Student: The target is a C40 family peptidase from Bacillota, possibly one domain of it: MFRAAVCEQARKYMGTEYRWGGKSGRGIDCSGLVSSAYMQCGVLIYRDASIVEGWPMHEVPFEEKKPGDALFFPGHVALYLGGGRYIHSTGAAVSGGVVLNSLDPADPLYREDLVKCLNAVGSIF

The starting minibinder is: RGLSEADKAEMLAMLAEALKNGETPEQIIDRLFAIFGEPVRQSQASMEFFTQPLIEYRKAYKAAN

A model of the two together, with the target as the first chain:
């Protein structure tokens, strides 16, 4: 399935260091992770952390999010994996780089700061 | 080098048939990826092979459904 393929490509970057403007295993930024995963599956999405007319991503309701959709925050983007979890490249001081976090308060990986500022969910479907 | 013009024609034919059958964008991309996903991975120029056709498909699908 296409959604699973995008998620699998993103998971290959786990542990990669955050690097502003990065798109490689040597360092990758937030939008670089999501766009690289899609590009390896044959779909070019907008490079920066935003939904832009004329590109494949479009906004969908939060309650309709599915694996492979993008979670948008002010200046930041993550790839939703399902089950409340997402993968993203973050510069956060604790670990910095490609990590898993969660939208679910019951999950140890929960990031309340991000949940409070989530502003859009994007889908190419 | 990427996918051939014949591959592109096949993809476009599949999209036209899918629209007639009322397939969702998700349904048709899964079928396209099953056929063309491996060749797409093998070529830099083909890394956007699905991009514009899917944008246009989604618009057509929404207008018809």
């Amino acid at each position: 399935m296409f959604r699973a393929a995008v998620c699998e490509q993103a998971r290959k970057y786990m542990g990669t260091e955050y690097r502003w403007g990065g798109k490689s295993g040597r360092g990758i930024d937030c939008s670089g992770l999501v766009s690289s995963a899609y590009m390896q599956c044959g779909v070019l999405i907008y490079r920066d952390a935003s939904i832009v007319e004329g590109w494949p991503m479009h906004e969908v309701p939060f309650e309709e999010k599915k694996p492979g959709d993008a979670l948008f925050f002010p200046g930041h983007v993550a790839l939703y994996l399902g089950g409340g979890r997402y993968i993203h490249s973050t510069g956060a001081a604790v670990s910095g780089g490609v990590v898993l976090n969660s939208l679910d308060p019951a999950d140890p990986l929960y990031r309340e700061d991000l949940v409070k500022c989530l502003n859009a969910v994007g889908s190419i479907f | 080098r990427g996918l051939s013009e014949a591959d592109k024609a096949e993809m476009l034919a599949m999209l036209a048939e899918a629209l007639k059958n009322g397939e969702t964008p998700e349904q048709i991309i899964d079928r396209l990826f099953a056929i063309f996903g491996e060749p797409v991975r093998q070529s830099q120029a083909s890394m956007e092979f699905f991009t514009q056709p899917l944008i246009e498909y989604r618009k057509a699908y929404k207008a018809a459904n």

Tutor: All structures and binding outcomes here are computed predictions, not measurements.

Student: The binder's L54, in helix 3, only grazes target V43. How would you tag L54->E: better, worse or tie?

Tutor: Predicted far worse, with no reliable bound pose. So light a contact hardly explains that, though a charge may be costly in a partly buried spot. The starting design remains the baseline.

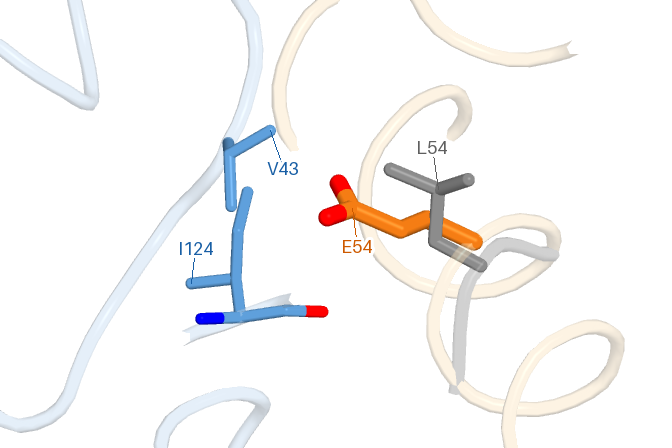
L54->E overlaid on the earlier pose near target V43 and I124, with the old side chain gray, the new one orange and target residues blue. Only one of the repeated predictions is pictured each time, with dashes for its possible hydrogen bonds; the description keeps to bonds found in a majority of the models.

Student: Binder E26, in helix 2, packs against target R3 and F125 and forms a salt bridge with R3. Would you expect E26->Y to help?

Tutor: No, it should hinder engagement. Tyrosine touches both residues but cannot make the salt bridge, which probably explains the drop.

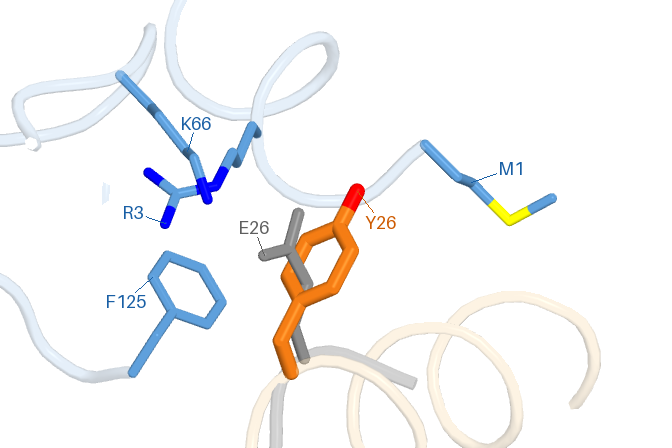
E26->Y with target M1, R3, K66 and F125.

Student: Binder M47, in helix 3, rests on target M39 and shares a backbone hydrogen bond with V43. Is M47->K a help, a hindrance or neither?

Tutor: A predicted help. Lysine still rests on M39 and adds a hydrogen bond to target Q40. A long carbon chain with a polar tip seems to suit both neighbors. This mutant becomes the baseline.

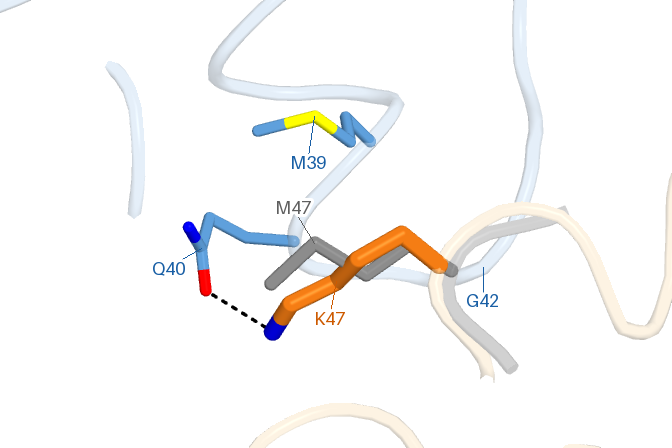
M47->K with target M39, Q40 and G42.

Student: In helix 3, F50 lies against target C41, G42 and V43, with a backbone hydrogen bond to G42. R58 packs against target H58 and hydrogen-bonds to it and to the F125 backbone. Your tag for F50->I/R58->H?

Tutor: Far worse in the prediction, which finds no dependable pose. Isoleucine lacks the broad ring and histidine lacks arginine's reach, so either could be responsible.

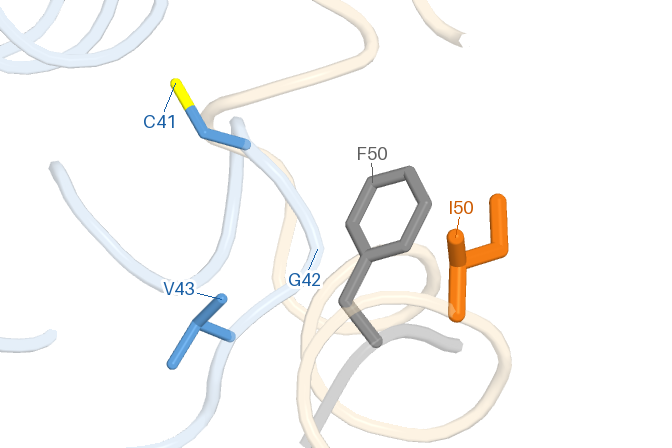
F50->I overlaid on the earlier pose, with target C41, G42 and V43.

Student: Binder I29, in helix 2, contacts target F2 and F125. T51, in helix 3, touches target L44 and P56 and hydrogen-bonds to the L44 backbone. Should I29->W/F50->K/T51->F help?

Tutor: No, it should hinder binding. W29 keeps the same partners, but K50 shifts to target W55, while F51 moves to target G42 and V43 and loses the hydrogen bond. Helix 3 may fit less well, though no single mutation can be blamed.

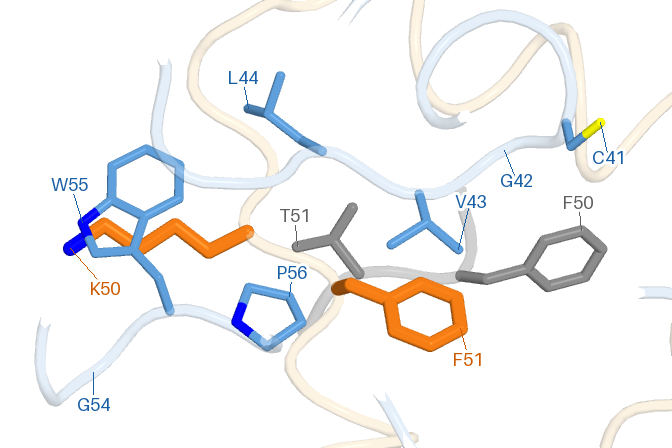
T51->F and F50->K with target C41, G42, V43, L44, G54, W55 and P56.

Student: Binder D30, in helix 2, touches target M1 and hydrogen-bonds to the F2 backbone. F49, in helix 3, has a backbone hydrogen bond to target G42. Your verdict on D30->S/F49->L?

Tutor: Neither help nor hindrance, as modelled. Serine just brushes M1 and F2, and leucine makes no lasting contact, so both hydrogen bonds appear dispensable. The baseline stays.

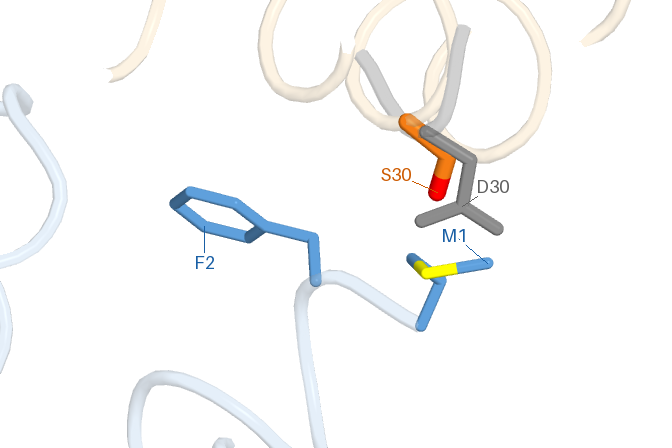
D30->S with target M1 and F2.

Student: The binder's R1, in a loop, and Q27, in helix 2, have no stable target contacts, while A34 in that helix touches target M1. Better, worse or tie for R1->S/Q27->E/A34->E?

Tutor: Predicted better, and all three join the baseline. E34 still touches M1 and the other two stay unengaged, so contacts don't explain the gain. Each mutation makes the binder more negative, which might suit the area around target R3 and K66.

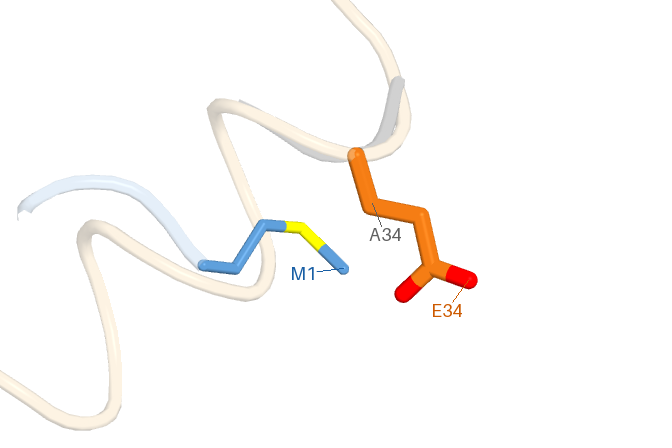
A34->E with target M1.

Student: V40, in helix 2, skims target Q40, C41 and G42, and S46, in helix 3, skims G42. K47 now touches target M39 and Q40, hydrogen-bonding to Q40 and the V43 backbone. Would you expect V40->I/S46->G/K47->M to help?

Tutor: No, it should weaken engagement. I40 settles against C41 and G42, and G46 still skims G42, but methionine gives up Q40. Undoing the earlier gain is a plausible cause, and glycine may also loosen the helix.

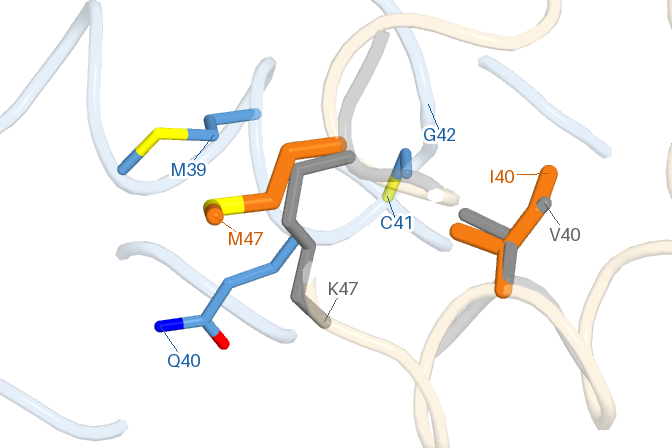
K47->M and V40->I with target M39, Q40, C41 and G42.

Student: Binder S1 has no lasting contact, and K47 reaches target M39, Q40 and V43. What is your verdict on S1->R/K47->M?

Tutor: A large predicted hindrance. Methionine again keeps M39 and the V43 backbone bond but loses Q40, consistent with a preference for lysine. R1 stays unengaged, so contacts cannot tell us its share of the drop.

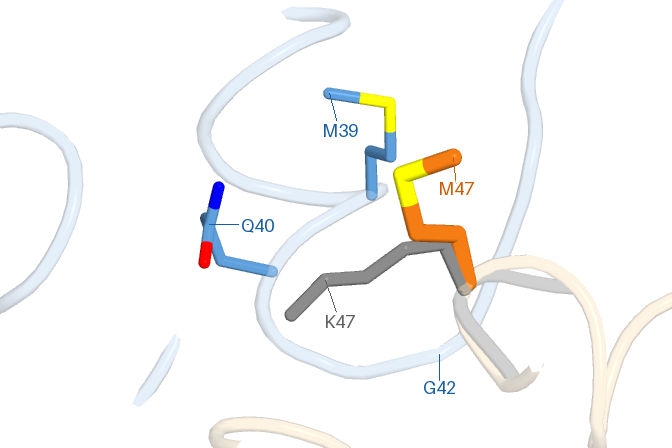
K47->M with target M39, Q40 and G42.

Student: Back to binder D30, beside target M1 and F2. Which tag does D30->R get?

Tutor: Far worse, by prediction. Arginine holds neither contact, and binder F33 loses target M1. Since the serine mutant ties, the lost hydrogen bond is unlikely to be the whole reason. A long, positive side chain probably sits badly by the target's amino terminus.

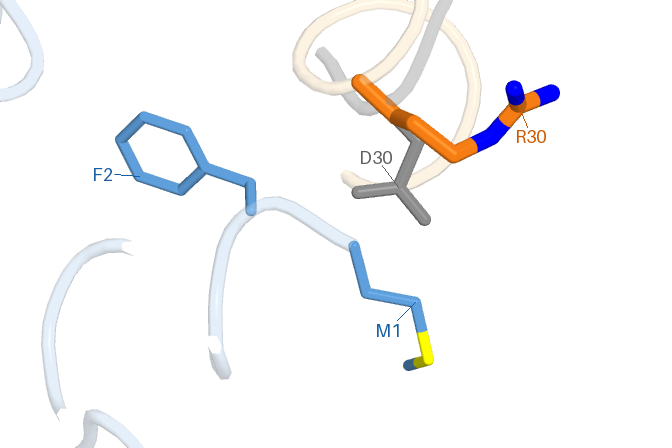
D30->R with target M1 and F2.

Student: Binder E34 touches target M1, and R58 packs against and hydrogen-bonds to target H58. Should E34->Q/R58->P improve engagement?

Tutor: No, it should hinder it severely, and no convincing pose emerges. Proline cannot make arginine's hydrogen bonds and tends to break helices. That makes it the likelier culprit, although E34->Q isn't tested separately.

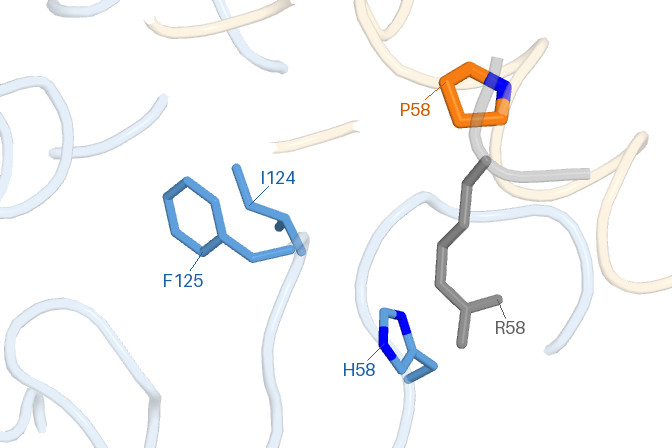
R58->P with target H58, I124 and F125.

Student: Binder I55, in helix 3, sits against target W55 and P56, and K47 still bonds to target Q40. Is K47->S/I55->W a help, a hindrance or neither?

Tutor: A large hindrance in the model. Serine contacts target G42 and L44 in place of M39 and Q40. The new tryptophan keeps P56 but trades target W55 for G54. Too little reach at 47, too much bulk at 55, or both could explain it.

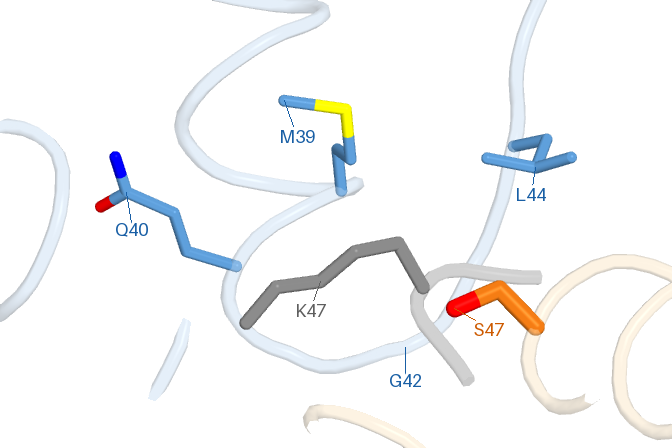
K47->S with target M39, Q40, G42 and L44.

Student: Binder V40 makes only glancing contact with target Q40, C41 and G42. How do you tag V40->F?

Tutor: Predicted far worse. The ring lands on G42, while binder K47 loses its bond to Q40 and F50 loses C41. The space may be too tight for phenylalanine, though those shifts don't prove it.

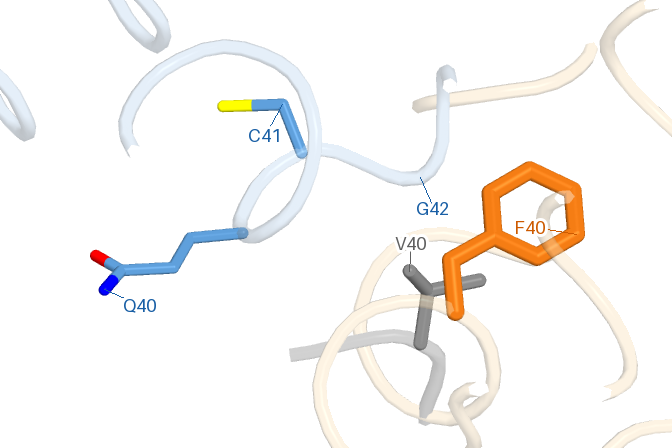
V40->F with target Q40, C41 and G42.

Student: V40 borders that same patch, and T51 bonds to the target's L44 backbone. Would you expect V40->N/T51->P to help?

Tutor: No, it should hinder binding greatly, leaving no trustworthy pose. Proline removes threonine's hydroxyl and may distort helix 3, while asparagine puts a polar group in a nonpolar residue's place. Their effects can't be separated.

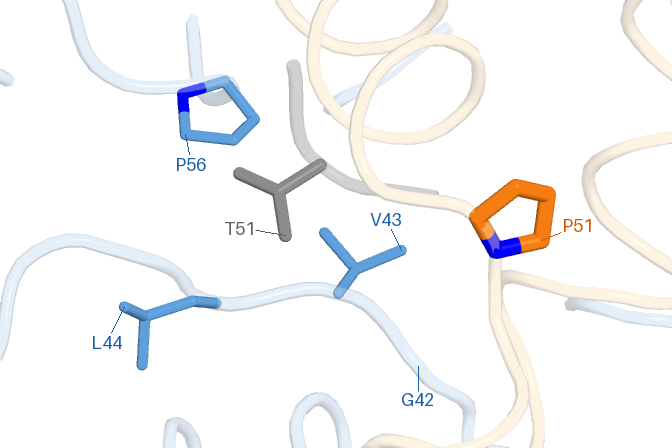
T51->P overlaid on the earlier pose, with target G42, V43, L44 and P56.

Student: In this baseline, E26 touches target F125 and forms salt bridges with both R3 and K66. Your verdict on E26->R?

Tutor: A predicted hindrance. Arginine keeps F125 but loses both bridges and brings a positive charge close to R3. Together with the tyrosine mutant, this suggests the negative charge is what matters.

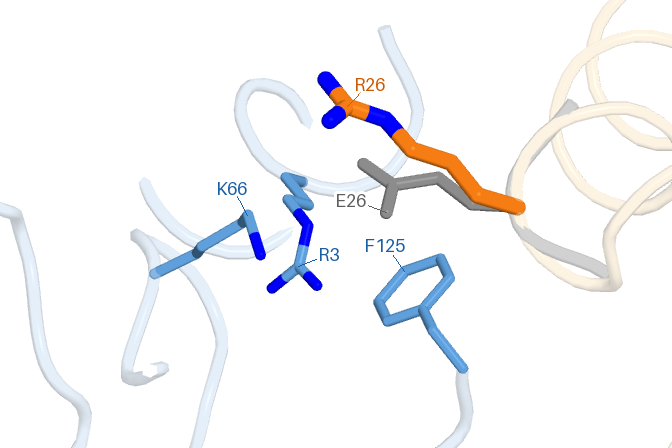
E26->R with target R3, K66 and F125.

Student: Neither the binder's G2, in a loop, nor P53, in helix 3, keeps contact with the target. Better, worse or tie for G2->P/P53->Q?

Tutor: Predicted better, so this becomes the baseline. Neither new residue engages the target. Removing a proline may steady helix 3, and adding one may stiffen the loop. Binder V40 gains target G42 and R41 gains Q40 and C41, while K47 loses its Q40 bond, F49 its G42 bond and F50 its C41 contact. Similar shifts occur in poorer mutants, so they don't explain the gain.

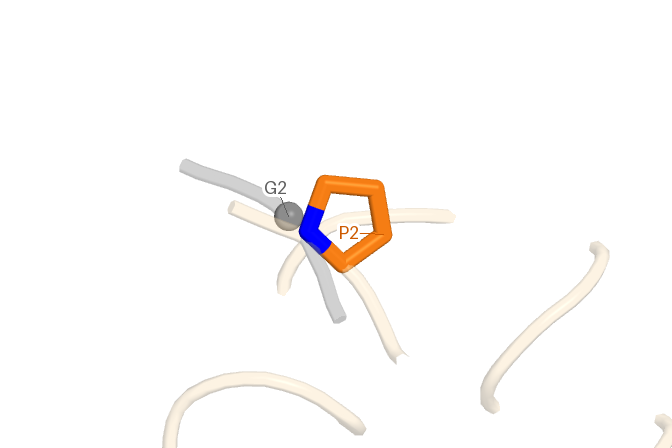
G2->P, with no target residue close enough to be drawn.

Student: Which design is best overall?

Tutor: That one, carrying R1->S/G2->P/Q27->E/A34->E/M47->K/P53->Q. It is predicted to bind far better than the start, with a confidently modelled interface.

Its sequence is: SPLSEADKAEMLAMLAEALKNGETPEEIIDRLFEIFGEPVRQSQASKEFFTQQLIEYRKAYKAAN

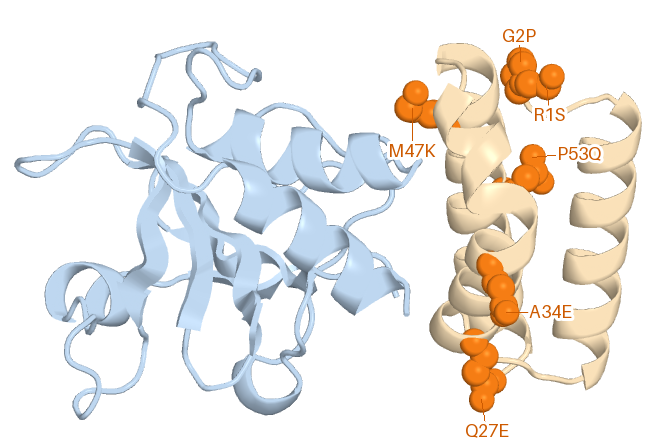
The final complex, with the target pale blue, the binder pale orange and side chains that differ from the start as orange spheres.

Student: So what does this target want from a binder?

Tutor: On helix 2, the predictions favor a negative side chain at 26, facing target R3 and K66. Nonpolar P25, I29 and F33 together cover target F2 and F125, although none is tested alone. Position 30 appears to accept aspartate or serine, and compact valine suits 40, by target G42.

On helix 3, they favor lysine over methionine at 47, against target M39, even though its Q40 bond is absent from the final model. They also favor keeping aromatic F50 on target V43, T51's hydrogen bond to the L44 backbone, nonpolar I55 on target W55 and P56, and R58's reach to target H58 and F125. Those four change only in combined mutants, so their individual importance is less certain.

The predictions argue against arginine at 26 or 30, tyrosine at 26, phenylalanine at 40, glutamate at 54 and, more tentatively, proline within helix 3. Positions away from the interface also deserve attention, since a more negative surface and a steadier helix may both help.